# A nanobody at a tyrosine-bearing surface of a Paraclostridium protein

A loop tyrosine, able both to pack and to hydrogen-bond, is the most distinctive residue of this site on an endonuclease/exonuclease/phosphatase family protein from Paraclostridium. The site also includes a hydrophobic helical stretch and several charged side chains.

Target sequence: TDGVYLRSKKEQRGFIHTQFFINNKVVNIINTHLGLNEEERKIQIEEIYSYVNDLRGKIIICGDFNQTNIKIKDYYDLSILFSCENIETFQPSKSRIDYIFMSKNLRPSRYKVEFINLSDHYPVIGEFII

Starting nanobody: QVQLQESGGGLVQPGGSLRLSCAASGSISSDNVMGWYRQTPGNQRELVATIFSDGSTLYADSLKGRFTISRENAENTVYLQMNSLKPEDTAIYYCKYIDDSSVTFTEFYWGQGTQVTVSS

Modelled complex:
Amino acid sequence: TDGVYLRSKKEQRGFIHTQFFINNKVVNIINTHLGLNEEERKIQIEEIYSYVNDLRGKIIICGDFNQTNIKIKDYYDLSILFSCENIETFQPSKSRIDYIFMSKNLRPSRYKVEFINLSDHYPVIGEFII
Amino acid sequence: QVQLQESGGGLVQPGGSLRLSCAASGSISSDNVMGWYRQTPGNQRELVATIFSDGSTLYADSLKGRFTISRENAENTVYLQMNSLKPEDTAIYYCKYIDDSSVTFTEFYWGQGTQVTVSS
Repeated sequence: TDGVYLRSKKEQRGFIHTQFFINNKVVNIINTHLGLNEEERKIQIEEIYSYVNDLRGKIIICGDFNQTNIKIKDYYDLSILFSCENIETFQPSKSRIDYIFMSKNLRPSRYKVEFINLSDHYPVIGEFII
Repeated sequence: QVQLQESGGGLVQPGGSLRLSCAASGSISSDNVMGWYRQTPGNQRELVATIFSDGSTLYADSLKGRFTISRENAENTVYLQMNSLKPEDTAIYYCKYIDDSSVTFTEFYWGQGTQVTVSS
């Protein structure tokens, strides 16, 4: 079986960049929790987008975006690919505000929302072919 | 704006085969994703298969090996070959188009659906 090695974990302003080496490929995971103000979220997304444009390898951008209908240029929304865009991730408002985006050089194998009542957010799970 | 025309559904006996077609027309981008989804009454639409413009595919785990998705890029048409059909495959099958051009927004479109009924 193939090895998974953590190469780095870097805390940036407003997000965490974790880099793995999987099957001789670099995989970047950007995890964020966006602010509650819409203008702030726009700025945060622009900062993340600028940051990832300098990266090489495969890129996953995920986390709590605190807003419905978020789109990131050049990235696929896994929920849309699996026809799950109407499935809530946040119970209080019954909305989808948790996302998994992937770069175009990556292919998913599974996506689901786990309906576990341990939090006001349901876990969002994505699986990928590396 | 994209229009999708599905065809090829119908009634078939268990163990039989059907080939679904979906032709896309309108403002078709060169970088798009097309796929087949199905829905039974009272349930959400579920992924059957998706094919990317580079020809790579994604299948629902439960359907691997029985269904094959393919595409003809020159005609903007996607096909779903369905073999060894079972009664539980009975559903309305929908074509989906996802625009993945270089614009800032991803848009998607659904067809009107085609009924597949597997019954003896």

That tyrosine is the target's Tyr76, and the helical stretch comprises its Ile80, Leu81 and Phe82. All structures were modelled, and each gain or loss in binding was computed rather than measured. Every variant was compared with its parent, the best design up to that point. Mutations always refer to the nanobody, whose binding loops are CDR1, CDR2 and CDR3.

## 1. Val103→Asp

Val103 in CDR3 only grazed the target's Lys73. With aspartate there, predicted affinity rose, and the variant became the parent. Asp103 rested against Lys73 and formed a backbone-to-backbone hydrogen bond with target Asp74. A carboxylate probably suited the neighbouring lysine better than a hydrophobic group did.

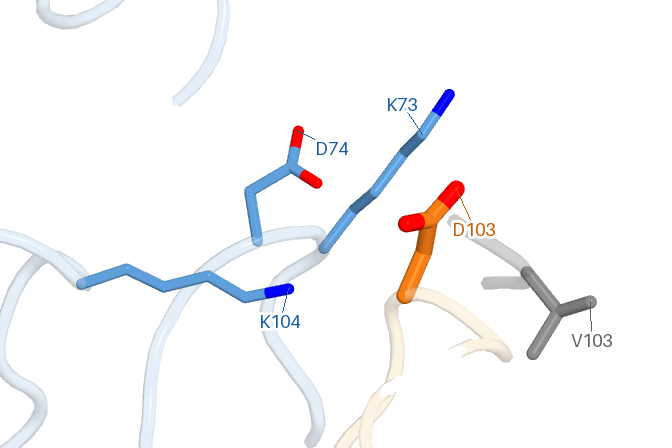
Val103→Asp beside target Lys73, Asp74 and Lys104, with the old side chain gray, the new one orange and target residues blue. Dashes in these pictures mark polar contacts in a single prediction; the text follows the consensus of the predictions, so the two can differ.

## 2. Phe52→Tyr/Leu58→Phe

In CDR2, Phe52 lay against target Tyr76, Leu81 and Arg107, while Leu58 met Phe82, Pro108 and Ser109. Enlarging both was predicted to weaken binding greatly. The variant could not be placed reliably on the target, so crowding was only a possible explanation.

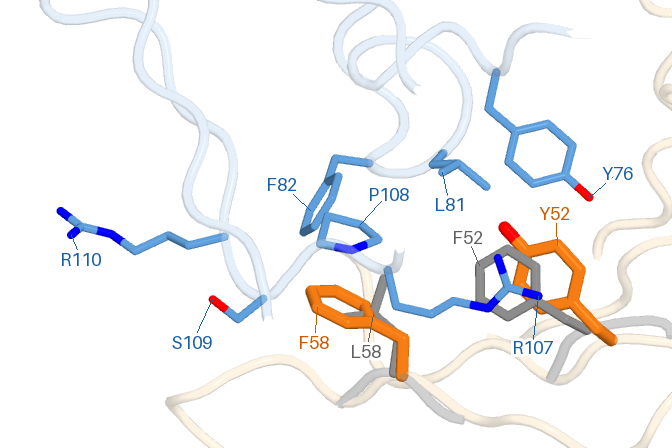
Phe52→Tyr/Leu58→Phe laid onto the parent's pose, near target Tyr76, Leu81, Phe82 and Arg107.

## 3. Thr50→Val/Leu58→Met

Thr50 in CDR2 brushed target Leu81, and Leu58 contacted Phe82, Pro108 and Ser109. Predicted affinity was essentially unchanged, so the parent stayed. Both new side chains packed against Leu81, and Met58 kept Phe82 and Pro108 but lost Ser109. The nanobody's Lys96 and Phe108 also reached target Glu85. Added contacts evidently did not guarantee a gain.

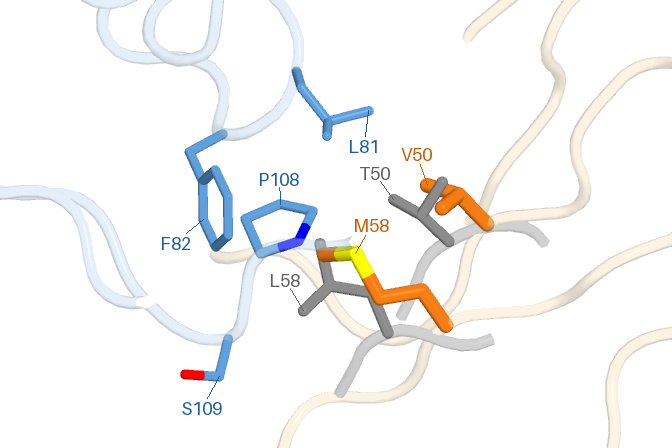
Thr50→Val/Leu58→Met beside target Leu81, Phe82, Pro108 and Ser109.

## 4. Phe52→Ile

A branched aliphatic chain replaced the ring that spanned target Tyr76, Leu81 and Arg107. This variant was predicted to bind far more weakly. Ile52 retained only Tyr76, and the nanobody's Asp54 and Ser56 lost their respective salt bridge and hydrogen bond to Arg107. New CDR3 contacts with target Lys71 and Glu85 did not compensate. The ring may have held the arginine in place for its polar partners.

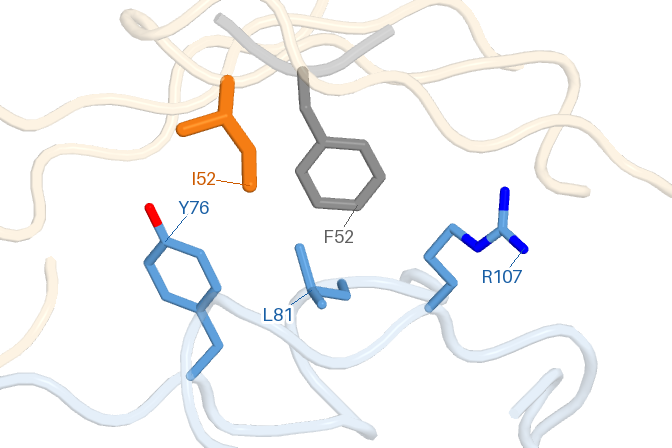
Phe52→Ile beside target Tyr76, Leu81 and Arg107.

## 5. Asp31→Trp/Asp100→His

Asp31 in CDR1 had no stable partner in the parent. Asp100 in CDR3 hydrogen-bonded to target Tyr76 and Lys104, also packing against the former and forming a salt bridge with the latter. Together the mutations were predicted to stabilize the complex, and both were carried forward.

Trp31 lay across target Asp74, Tyr76 and Lys104 and hydrogen-bonded to Tyr76. His100 gave up the salt bridge but still touched Tyr76 and made a backbone hydrogen bond with target Lys71. Elsewhere, nanobody Lys96 paired with target Glu85. The broad indole plausibly helped, although neither mutation was tested alone.

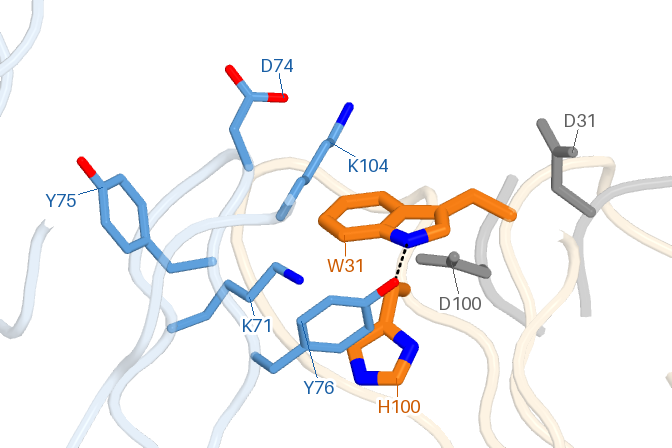
Asp31→Trp/Asp100→His among target Lys71, Asp74, Tyr76 and Lys104.

## 6. His100→Glu/Glu107→Asp

His100 contacted target Lys71 and Tyr76, whereas Glu107, also in CDR3, had no lasting partner. Predicted affinity fell. Glu100 hydrogen-bonded to Tyr76 and Asp107 stayed unengaged, but nanobody Trp31 lost its hold on Asp74 and Tyr76. Glutamate may have competed with the indole for the tyrosine, at a cost that new packing elsewhere in CDR3 did not repay.

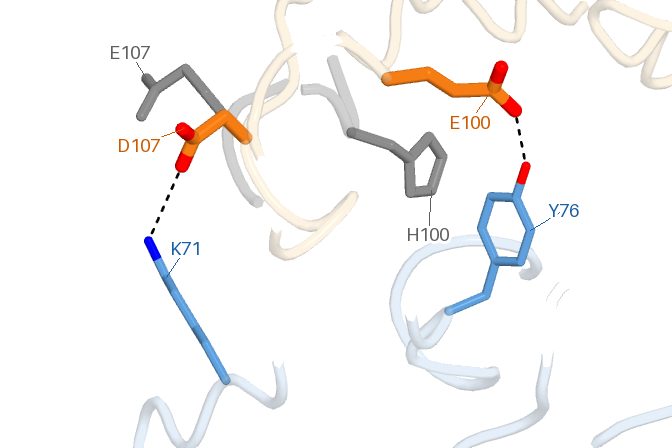
His100→Glu/Glu107→Asp near target Lys71 and Tyr76, with the parent laid onto the new pose.

## 7. Phe52→Gly/Ser56→Ala

Phe52 now touched target Met102 as well as Tyr76, Leu81 and Arg107, and Ser56 hydrogen-bonded to that arginine. The pair was predicted to impair binding severely. No dependable model of the complex emerged, but removing both ring and hydroxyl presumably stripped away much of CDR2's grip.

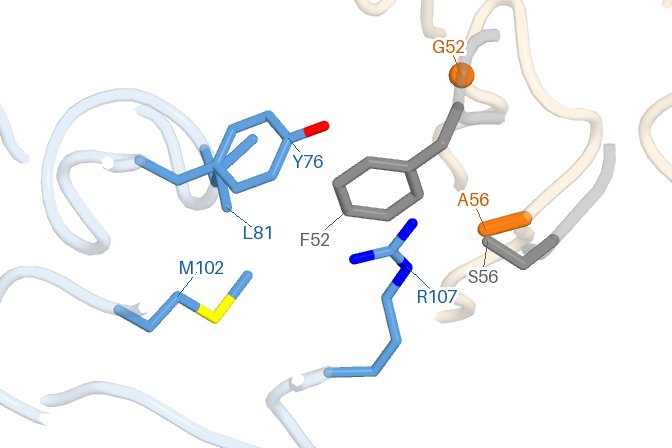
Phe52→Gly/Ser56→Ala laid onto the parent's pose, near target Tyr76, Leu81, Met102 and Arg107.

## 8. Thr106→Tyr

Thr106 in CDR3 rested on target Ile80. The tyrosine variant was predicted to bind more weakly. Yet Tyr106 kept Ile80, reached target Lys71, Asp77 and Phe101, and hydrogen-bonded to the backbone of Tyr75. These contacts did not explain the decline.

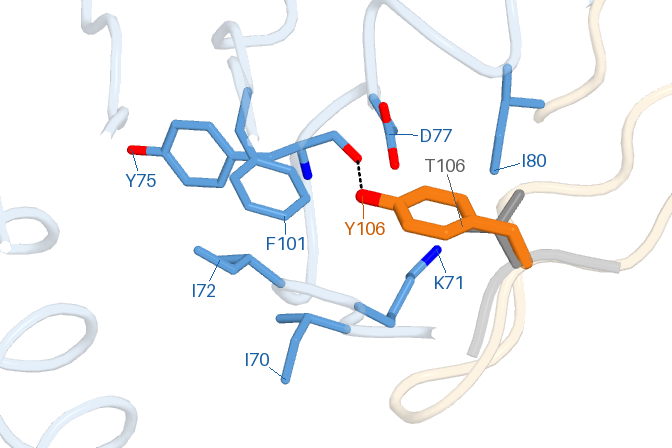
Thr106→Tyr among target Lys71, Tyr75, Asp77, Ile80 and Phe101.

## 9. His100→Met/Phe108→Tyr

His100 touched target Tyr76 and made a backbone hydrogen bond with Lys71, while Phe108 in CDR3 lay against Ile80 and Glu85. The variant was predicted to bind more tightly and became the parent. Both new residues kept the same packing partners, and position 100 lost its hydrogen bond. The contacts offered no clear reason, though flexible methionine may have fitted Tyr76 better.

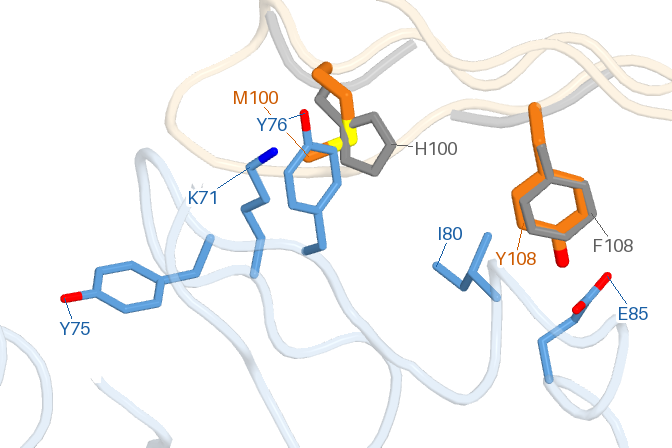
His100→Met/Phe108→Tyr beside target Lys71, Tyr76, Ile80 and Glu85.

## 10. Lys96→Ser/Tyr108→Gly

Lys96 in CDR3 hydrogen-bonded to the backbone of target Ile80 and formed a salt bridge with Glu85, and Tyr108 packed against the same residues. Predicted affinity fell steeply. No trustworthy binding geometry was found. The shortened residues probably could not reach this patch, but their separate effects remained unknown.

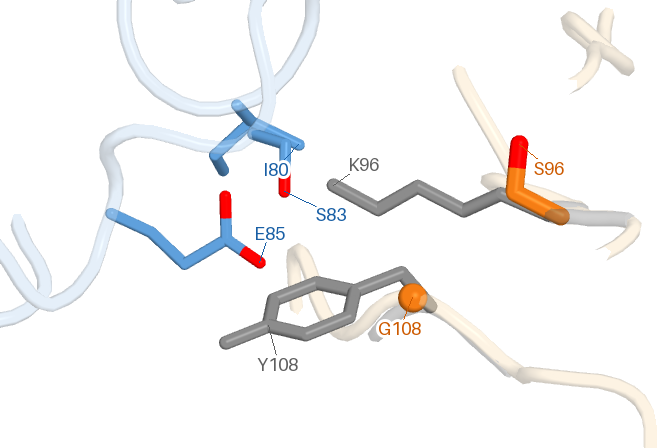
Lys96→Ser/Tyr108→Gly laid onto the parent's pose, near target Ile80, Ser83 and Glu85.

## 11. Phe52→Tyr

This mutation added only a hydroxyl to the ring lying among target Tyr76, Leu81, Met102 and Arg107. It was predicted to destabilize the complex greatly, and the nanobody's placement became uncertain. The site may lack room or a polar partner for the hydroxyl, which could also account for variant 2.

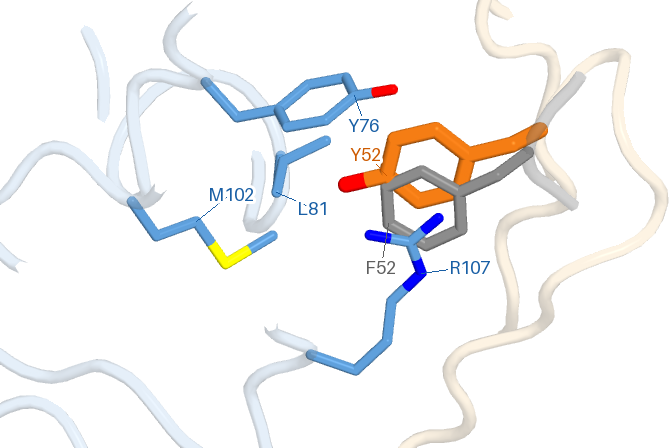
Phe52→Tyr laid onto the parent's pose, near target Tyr76, Leu81, Met102 and Arg107.

## 12. Leu58→Ala/Asp103→Ser

Leu58 packed against target Phe82 and Pro108, and Asp103 by now formed a salt bridge with Lys73. The mutations were predicted to weaken binding sharply. Ala58 merely skimmed Pro108, while Ser103 left Lys73 to hydrogen-bond with the backbone of target Asp74 and Tyr75. Nanobody Trp31 and Val33 also lost contacts. Reduced hydrophobic burial and the missing charge pair could each have contributed.

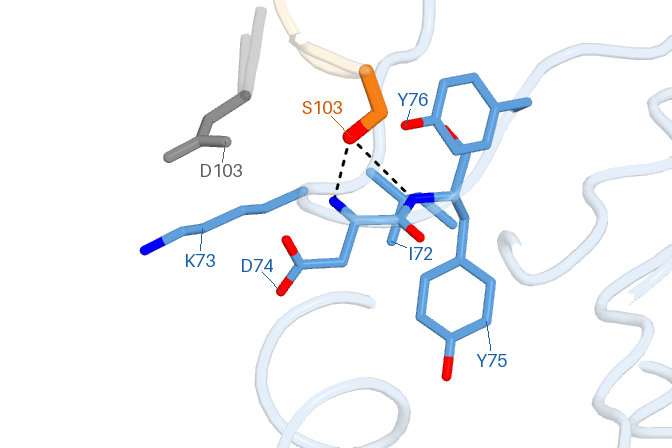
Asp103→Ser near target Lys73, Asp74 and Tyr75, with the parent laid onto the new pose.

## 13. Ile98→Thr/Thr104→Leu

In CDR3, Ile98 sat against target Ile80 and Leu81, while Thr104 scarcely reached Lys71. The variant was predicted to bind much more weakly. Neither new residue held a consistent contact, and nanobody Tyr37 stopped packing against Leu81. A smaller, polar residue facing the hydrophobic helix seemed the likelier cause, though it was not isolated.

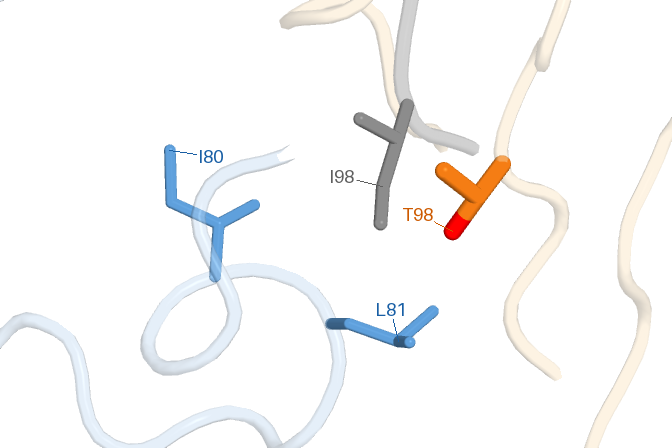
Ile98→Thr beside target Ile80 and Leu81.

## 14. Phe52→Leu/Asp103→Asn

Phe52 contacted target Tyr76, Leu81, Met102 and Arg107, and Asp103 paired with Lys73. Predicted affinity fell far below the parent's. Leu52 kept only Tyr76 and Leu81, and nanobody Asp54 lost its salt bridge to Arg107. Neutral Asn103 still touched Lys73 but could not form an ion pair. As with isoleucine, hydrophobicity alone appeared insufficient at position 52, although the lost charge may have mattered too.

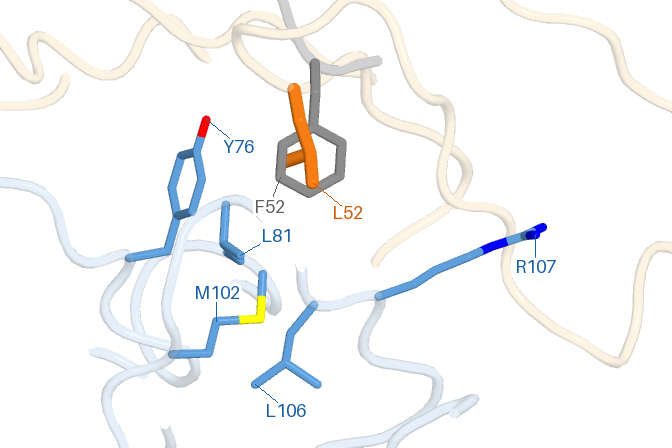
Phe52→Leu beside target Tyr76, Leu81, Met102 and Arg107.

## 15. Trp31→Asp/Ser56→Thr

Trp31 covered target Asp74, Tyr76 and Lys104, and Ser56 hydrogen-bonded to Arg107. These mutations were predicted to impair binding. The nanobody shifted, leaving Asp31 in marginal contact with Lys104 and Thr56 against Arg107 without the hydrogen bond. Its Met100 gained backbone hydrogen bonds, but its Val33 and Phe52 both lost Tyr76. The indole may therefore have helped seat neighbouring residues around the tyrosine.

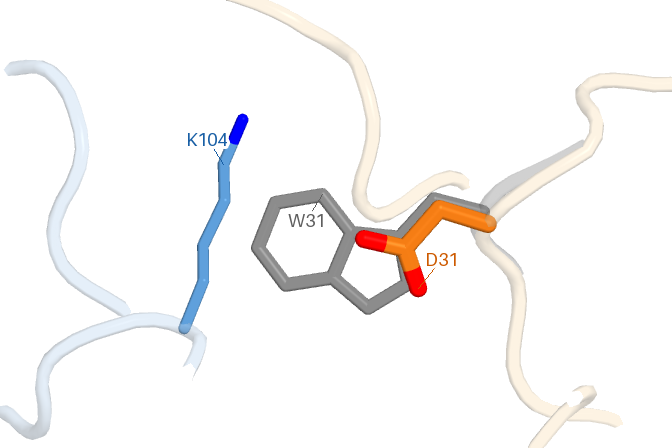
Trp31→Asp near target Lys104, with the parent laid onto the new pose.

## 16. Asp54→Pro/Phe105→Ser

Asp54 in CDR2 formed a salt bridge with target Arg107, and Phe105 in CDR3 lightly touched Lys71. The pair was predicted to destabilize the complex severely. Ser105 made a backbone hydrogen bond with Lys71, but Pro54 found no stable partner. Nanobody Phe52 lost Arg107, and Ile98 lost target Leu81. Removing the charge or constraining the loop with proline may have unsettled CDR2.

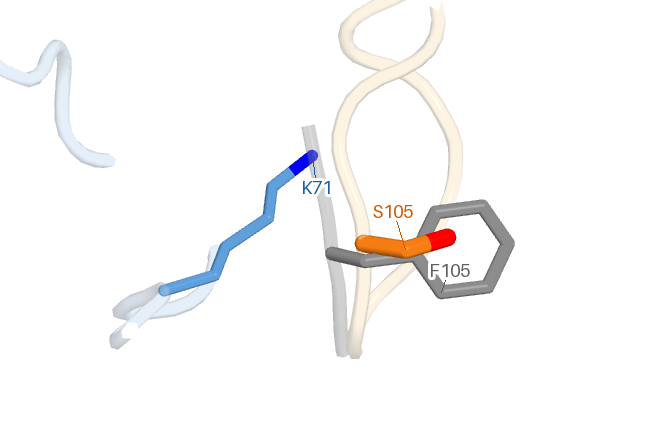
Phe105→Ser beside target Lys71.

## What this target wants from a binder

The best design was variant 9, which differed from the start by Asp31→Trp/Asp100→Met/Val103→Asp/Phe108→Tyr. It was predicted to bind far more tightly than the starting nanobody, and its interface was modelled with confidence.

Final nanobody: QVQLQESGGGLVQPGGSLRLSCAASGSISSWNVMGWYRQTPGNQRELVATIFSDGSTLYADSLKGRFTISRENAENTVYLQMNSLKPEDTAIYYCKYIDMSSDTFTEYYWGQGTQVTVSS

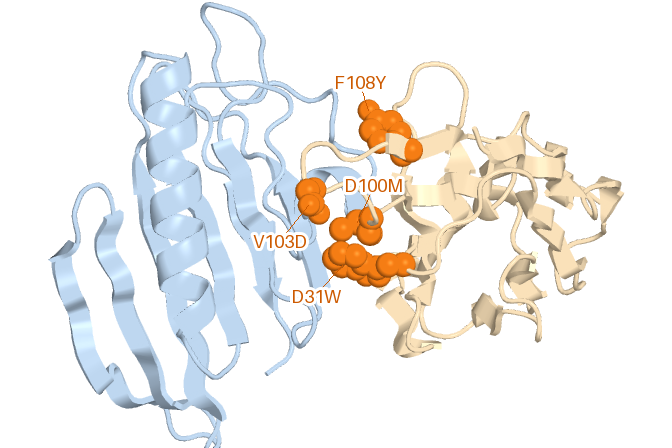
The whole final complex, with the target pale blue, the nanobody pale orange and side chains that differ from the start as orange spheres.

The predictions favored surrounding target Tyr76 with largely nonpolar side chains, supplied by Trp31, Val33, Phe52 and Met100. The clearest preference was for phenylalanine at position 52, where even tyrosine fared poorly. Against the target's Ile80, Leu81 and Phe82, they favored hydrophobic cover from Ile98, Tyr108 and leucine or perhaps methionine at position 58. Framework Tyr37 and Leu47 also lay there but were never varied.

Around this core, the favored design matched the target's charges: nanobody Asp54, aided by Ser56, met Arg107, Asp103 met Lys73, and Lys96 met Glu85. The predictions argued against removing those charges, shrinking the core side chains, or placing glutamate at position 100 or tyrosine at position 106. Many of these preferences rested on paired mutations and so remained tentative.